User: The target is a DUF1108 family protein: MYYKFGEIKNKIISFNGFEFKVSAMKKYDGISIQVKDMNNVPLKSFQVTDLSELYIAMDAMHDVVNEWIKENTDDYDRLINLVMRW

The starting minibinder is: SEEFKLIAEDIVEMNQAVMQGDTEEAQEKLESVANRIAKNGRLAQLAEKKLEEIREELEELEEEGSDEIFLSAILSIFELYLFVKNFFENN

Modelled complex:
């Protein structure tokens, strides 16, 4: 049995040299968004049913991808400096 | 910064307009974002492709209005927000 609510859009986004899988699904009263890493590990899900929640969701996605980068590099600042030097 | 606040407000309002189905308002906000970004040459250079992608998606959304294009526009605007916020936090 398959659940079908609206169309699903999948997109890969790039942030600070890292990629994330983002999927969105239209619901009758809003949208849902899921963020995964490139190994398909779920990082966060957002439900946006009110326009005021959209701002919160956009900030939350920014926080999630930054937290992932900090957790998956030993020295985030050092990595950034190395990339910018070359 | 005041520059980031103004750009971020326009990006959020653009996305809200898409959510409401007000494609004309979304296109107006996109141009406002593009004009503000143009004042920062480095940011303009880096954001050029994403801004053009969003412009094309909003044009297609206005013409056809499919759910796939709707969701694509929403996600592209999310990505622009992340990029702009990161730019100002690291500069």
């Amino acid at each position: 049995m398959y659940y079908k609510f609206g169309e699903i859009k999948n997109k890969i986004i790039s942030f600070n040299g890292f990629e994330f899988k983002v999927s969105a699904m239209k619901k009758y009263d809003g949208i849902s968004i899921q963020v995964k890493d490139m190994n398909n590990v779920p990082l966060k899900s957002f439900q946006v049913t009110d326009l005021s929640e959209l701002y919160i969701a956009m900030d939350a996605m920014h926080d999630v991808v930054n937290e992932w980068i900090k957790e998956n590099t030993d020295d985030y600042d050092r990595l950034i400096n190395l990339v910018m030097r070359w | 910064s005041e520059e980031f606040k103004l750009i971020a407000e326009d990006i959020v309002e653009m996305n809200q307009a898409v959510m409401q189905g007000d494609t004309e308002e979304a296109q107006e906000k996109l141009e406002s974002v593009a004009n503000r970004i143009a004042k920062n040459g480095r940011l303009a250079q880096l954001a050029e492709k994403k801004l053009e992608e969003i412009r094309e998606e909003l044009e297609e959304l206005e013409e056809e209005g499919s759910d796939e294009i709707f969701l694509s526009a929403i996600l592209s605007i999310f990505e622009l927000y992340l990029f702009v916020k990161n730019f100002f936090e690291n500069n």

Reply: Every structure and binding outcome here is computed rather than measured.

User: In the first round, is binding worse or better with binder Gln16 to Glu and Lys85 to Arg?

Reply: Neither; predicted binding is about unchanged. In helix 1, Glu16 loses the hydrogen bond to the backbone of target Leu51. In helix 4, Arg85 keeps the salt bridge to target Asp59, adds one to Asp63 and hydrogen-bonds to His62. These effects may cancel. The starting design remains the incumbent.

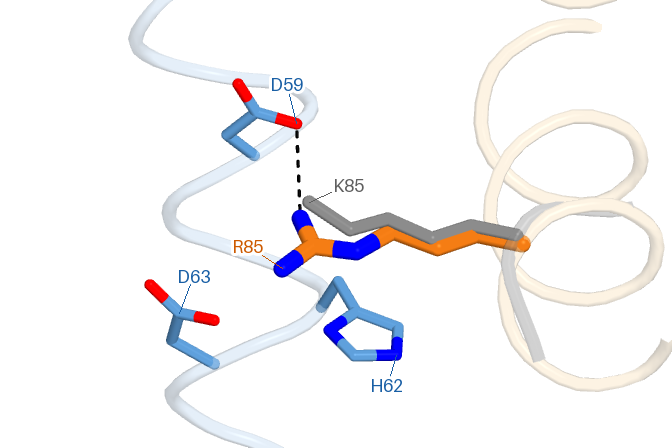
Lys85 to Arg, with the old side chain gray, the new one orange and target Asp59, His62 and Asp63 blue. Only one of the repeated predictions is pictured each time, with dashes for its possible hydrogen bonds; a bond that most other predictions lack is treated as absent in the text.

User: Do Val12 to Thr and Asp67 to Leu compromise binding?

Reply: No, the pair is predicted to match the incumbent and is set aside. Thr12, shaped like valine, still touches target Tyr55. Leu67 gives up a salt bridge to target Lys26 but removes a negative charge beside Glu7, plausibly an even trade.

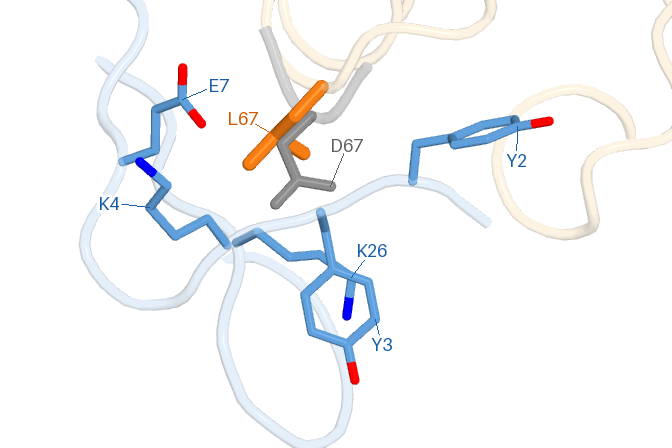
Asp67 to Leu near target Tyr3, Lys4, Glu7 and Lys26.

User: Do Glu79 to Met and Asn86 to Val gain affinity?

Reply: No, predicted affinity falls sharply. Both helix 4 positions lose hydrogen bonds, Glu79's to the backbone of target Ser14 and Asn86's to target Asn16. Val86 also leaves target Phe15. Hydrophobic side chains cannot replace those bonds, though either substitution could be responsible.

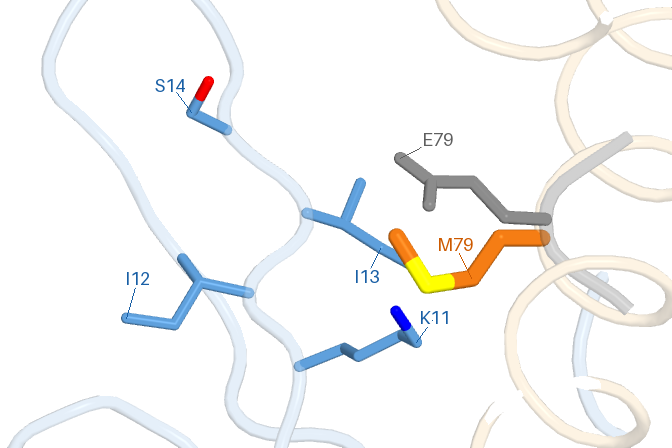
Glu79 to Met near target Lys11, Ile13 and Ser14.

User: Is binding worse or better with Met19 to Ser?

Reply: Far worse, by prediction. Met19 reaches from helix 1 to target Ile31 and Leu51, whereas serine touches only Leu51, and binder Gln16 loses its contacts too. A short polar side chain probably leaves this hydrophobic patch underfilled.

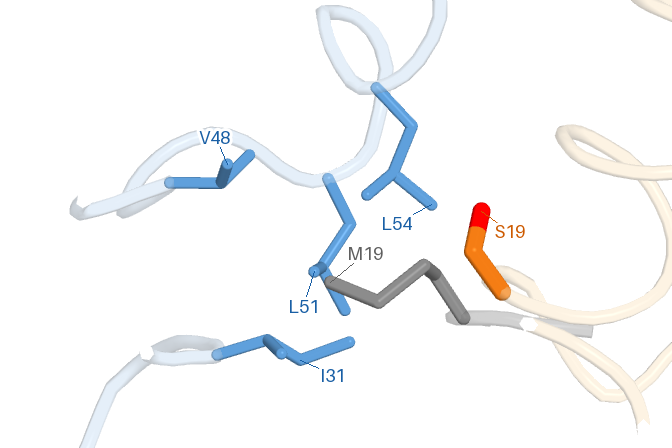
Met19 to Ser near target Ile31, Val48, Leu51 and Leu54.

User: Does Gln16 to Phe compromise binding?

Reply: No, it is a predicted improvement and becomes the incumbent. The ring gives up glutamine's backbone hydrogen bond but lies against target Asp50, Leu51 and Leu54, while binder Val12 gains target Leu54 and Met58. Covering these helical leucines seems worth more than the bond.

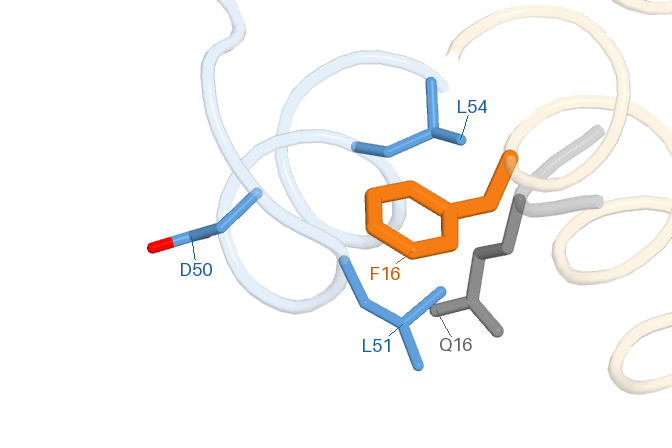
Gln16 to Phe near target Asp50, Leu51 and Leu54.

User: Is Glu13 to Arg a gain-of-affinity substitution?

Reply: No, computed affinity is unchanged, so the incumbent stays. Glu13 in helix 1 only grazes target Tyr55, and arginine merely brushes Tyr55 and Leu51, probably too peripheral for charge to matter.

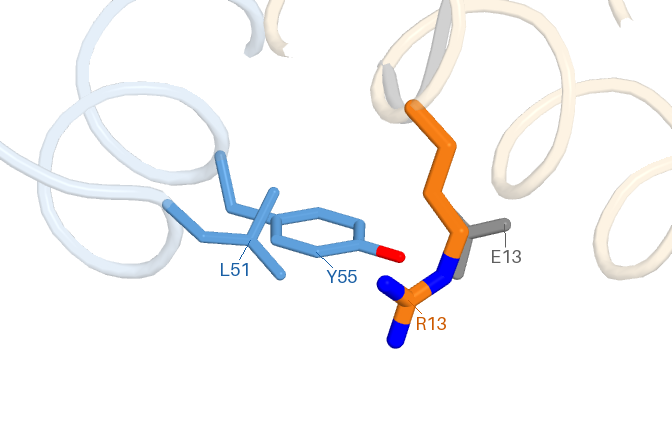
Glu13 to Arg near target Leu51 and Tyr55.

User: Is binding worse or better with Glu13 to Arg plus Leu75 to Ile?

Reply: Better in the model, and both substitutions join the incumbent. Ile75 in helix 4 meets the same target strand residues as leucine: Lys11, Val22 and Ala24. Binder Ser72 gains a hydrogen bond to target Lys11. Since Arg13 alone was neutral, isoleucine likely makes the difference, perhaps by fitting the sheet more closely.

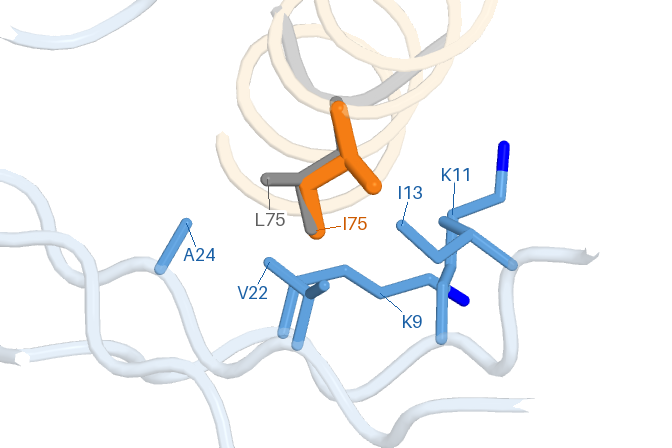
Leu75 to Ile near target Lys11, Val22 and Ala24.

User: Do Phe16 to Leu and Ile75 to Phe compromise binding?

Reply: Yes, predicted binding weakens. Leu16 loses target Asp50, while Phe75 leaves target Lys11 for Ser23 and Ile33. Less coverage at one site or excess bulk at the other could explain it.

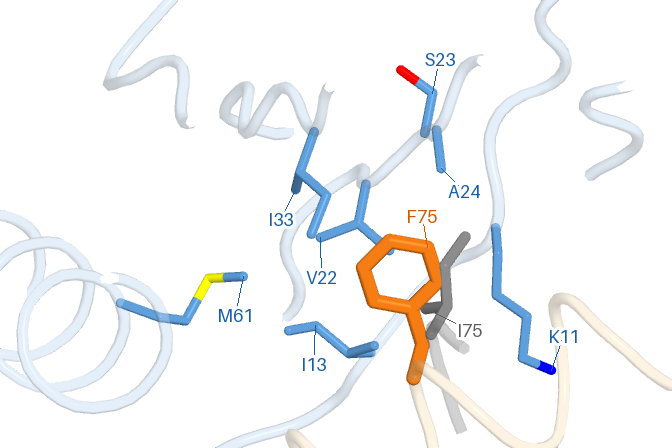
Ile75 to Phe near target Lys11, Val22, Ser23, Ala24 and Ile33.

User: Do Val12 to Met and Leu82 to Glu gain affinity?

Reply: No, they reduce predicted affinity. Met12 loses target Leu54. Glu82 adds hydrogen bonds to target His62 but puts a charge against Phe15 and Met61, which leucine covered. Burying that charge may be costly, although neither substitution is tested alone.

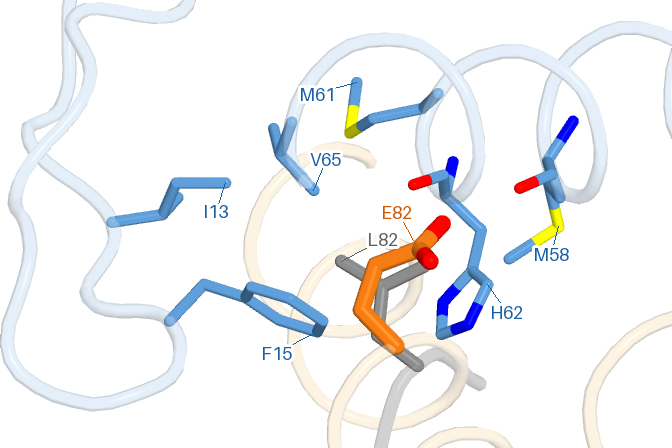
Leu82 to Glu near target Phe15, Met61 and His62.

User: Is binding worse or better with Met19 to Tyr and Tyr81 to Phe?

Reply: The prediction is much worse. Tyr19 hydrogen-bonds to the backbone of target Thr49 but abandons Val48 and Leu54. Phe81 lacks the hydroxyl that bonded to target Asp59. A poorly fitting ring, the missing bond or both may be at fault.

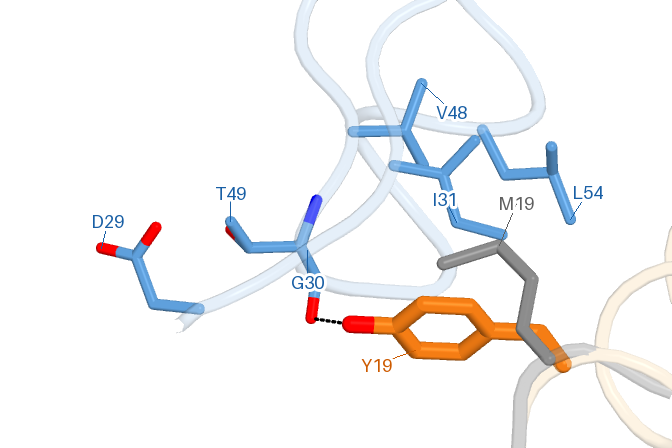
Met19 to Tyr near target Ile31, Val48, Thr49 and Leu54.

User: Do Asp67 to Ser and Phe83 to Leu compromise binding?

Reply: No, they match the incumbent in the model and are not kept. Ser67 exchanges the salt bridge to target Lys26 for a hydrogen bond to Glu7. Phe83 only skims target Ser14, so leucine's lack of lasting contact probably costs little.

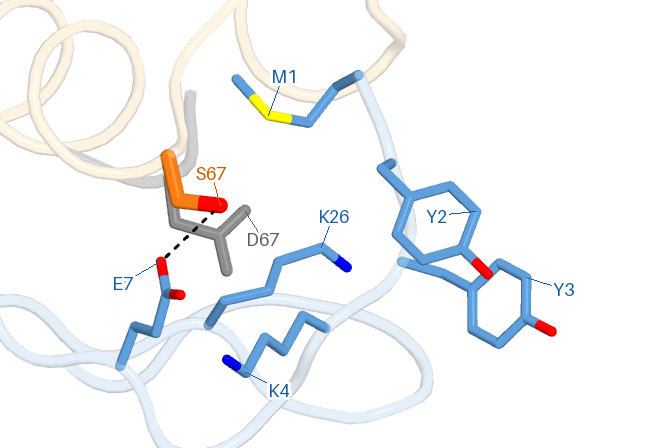
Asp67 to Ser near target Glu7 and Lys26.

User: Do Ser76 to Tyr and Phe78 to Met gain affinity?

Reply: No, computed affinity drops. Tyr76 still hydrogen-bonds to target Lys11, but binder Glu53 and Glu57 lose their salt bridges to it. Phe78 fills a hydrophobic pocket between target strand and helix, where methionine misses Leu54 and Ala57. Poorer filling is a plausible cause, though not an isolated one.

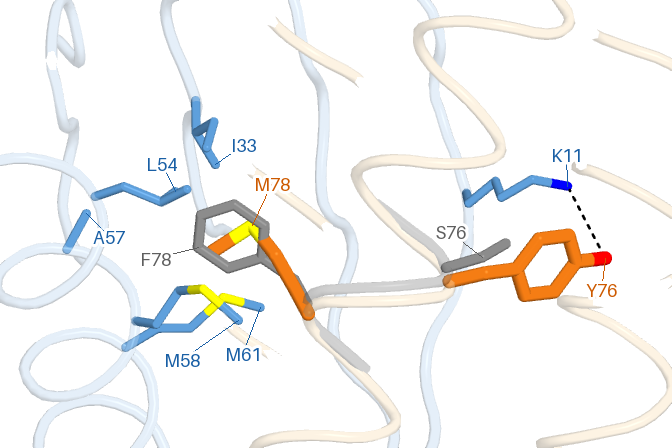
Ser76 to Tyr and Phe78 to Met near target Lys11, Ile33, Leu54, Ala57, Met58 and Met61.

User: Is binding worse or better with Asn86 to Arg?

Reply: Neither; predicted binding holds level, and Asn86 stays. Arginine preserves the contact with target Phe15 and the hydrogen bond to Asn16, both of which valine lost. Reaching target Met84 and Arg85 adds no evident benefit.

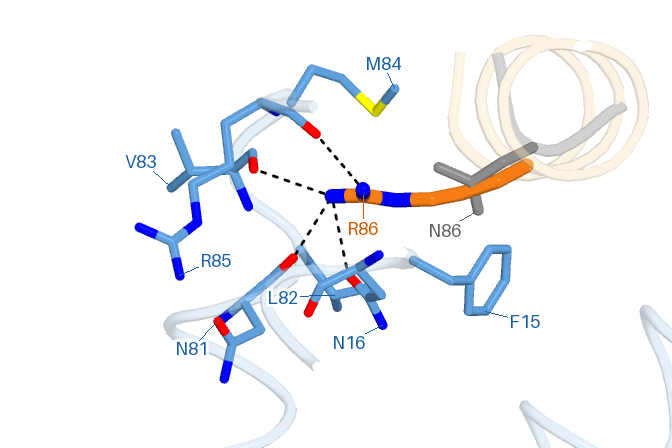
Asn86 to Arg near target Phe15, Asn16, Met84 and Arg85.

User: Do Phe16 to Leu and Phe78 to Ala compromise binding?

Reply: Yes, modelled binding suffers. Leu16 now touches only target Leu51, and Ala78 loses target Ile33, Leu54 and Ala57. Removing both rings probably leaves too much hydrophobic surface uncovered, but their shares cannot be separated.

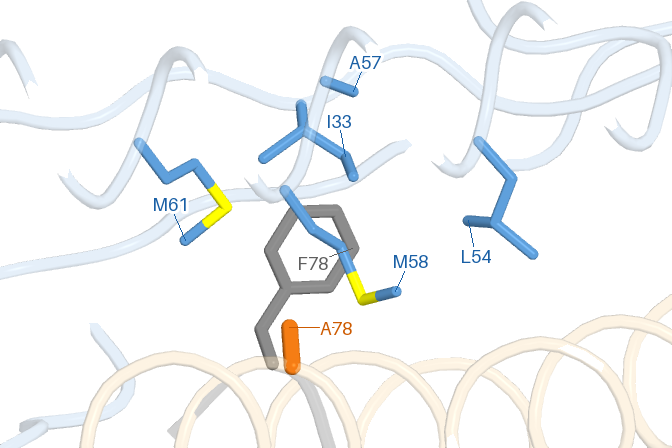
Phe78 to Ala near target Ile33, Leu54, Ala57, Met58 and Met61.

User: Do Asp67 to Ala and Ser72 to Arg gain affinity?

Reply: No, predicted affinity is unchanged, as is the incumbent. Ala67 loses the salt bridge to target Lys26, and Arg72 trades hydrogen bonds to target Lys11 for contact with Ile8. Binder Glu53 and Glu57 also release that lysine, suggesting these polar links are dispensable.

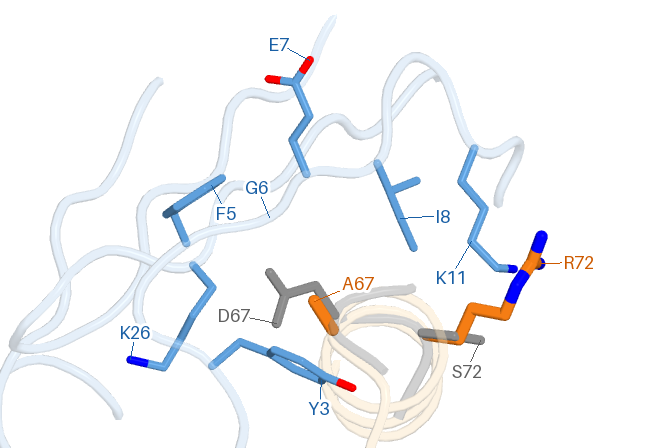
Asp67 to Ala and Ser72 to Arg near target Glu7, Ile8, Lys11 and Lys26.

User: Is binding worse or better with Phe83 to Ile?

Reply: Neither, by prediction, so Phe83 stays. Like leucine, isoleucine drops the glancing contact with target Ser14, suggesting this position contributes little.

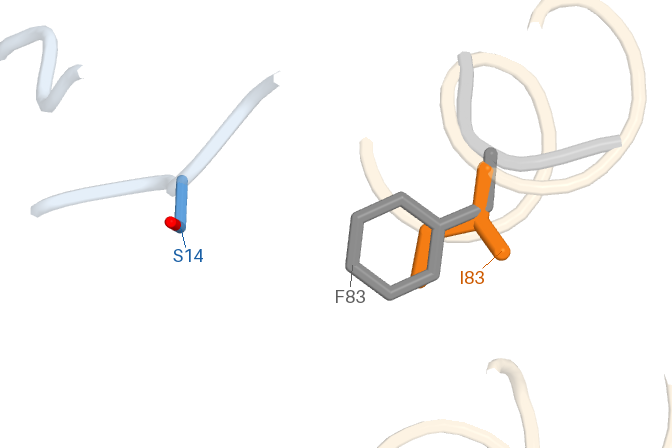
Phe83 to Ile near target Ser14.

User: Do Phe16 to Tyr and Glu79 to Ser compromise binding?

Reply: No, they are predicted to match the incumbent, which stands. Tyr16 preserves the ring's contacts with target Asp50, Leu51 and Leu54. Ser79 still touches target Ile13 but loses the bond to Ser14, so that bond alone seems unlikely to explain the earlier drop with Met79 and Val86.

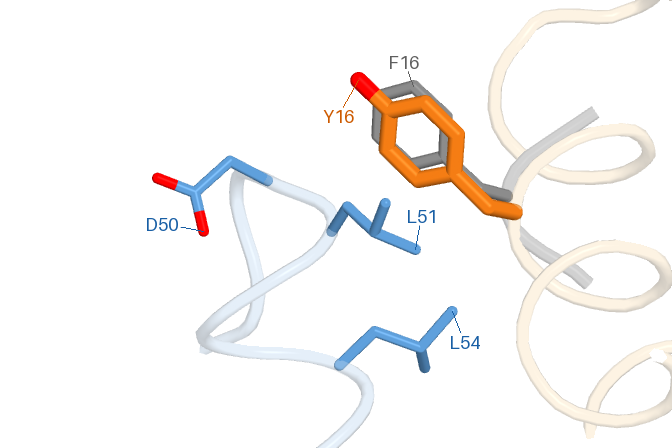
Phe16 to Tyr near target Asp50, Leu51 and Leu54.

User: Is Phe78 to Trp a gain-of-affinity substitution?

Reply: No, computed affinity stays about the same. Tryptophan keeps phenylalanine's contacts and adds target Phe46 and Val48, while binder Val12 loses target Met58. The pocket apparently accepts a larger ring without rewarding it.

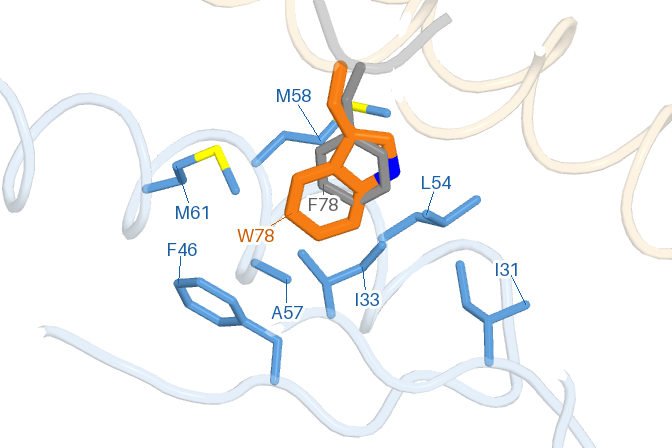
Phe78 to Trp near target Ile33, Phe46, Leu54, Ala57, Met58 and Met61.

User: Which design is best overall?

Reply: The incumbent carrying Glu13 to Arg, Gln16 to Phe and Leu75 to Ile, which has a confidently modelled interface and better predicted binding than the start: SEEFKLIAEDIVRMNFAVMQGDTEEAQEKLESVANRIAKNGRLAQLAEKKLEEIREELEELEEEGSDEIFLSAIISIFELYLFVKNFFENN

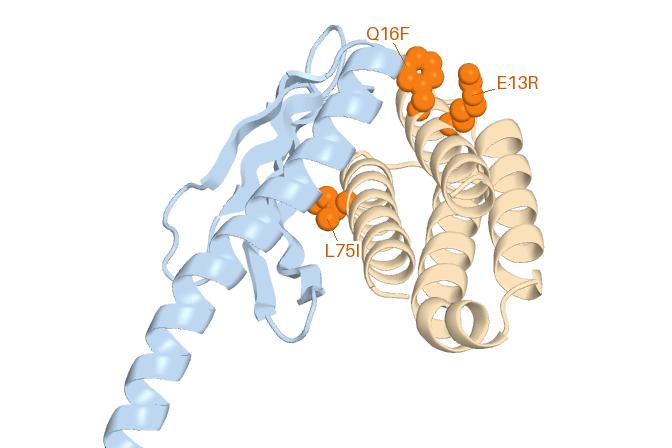
The final complex, with the target pale blue, the binder pale orange and substituted side chains as orange spheres.

User: What does this target want from a binder?

Reply: The predictions favor well-fitted hydrophobic side chains on helices 1 and 4. Binder position 16 suits an aromatic ring over target Leu51 and Leu54, 19 suits methionine against target Ile31 and Val48, and 75 suits isoleucine against target Val22 and Ala24. Phenylalanine or tryptophan at 78 fills the pocket lined by target Ile33, Leu54 and Met61.

Less certainly, since the evidence includes paired substitutions, they favor leucine at 82, tyrosine at 81 bonding to target Asp59, and a side chain at 86 that hydrogen-bonds to target Asn16. Binder positions 13, 67 and 83 look tolerant.

Avoid serine at 19, and be wary of tyrosine there, smaller side chains at 16 and 78, a ring at 75 or a charge at 82. Extra polar contacts alone are not expected to strengthen binding.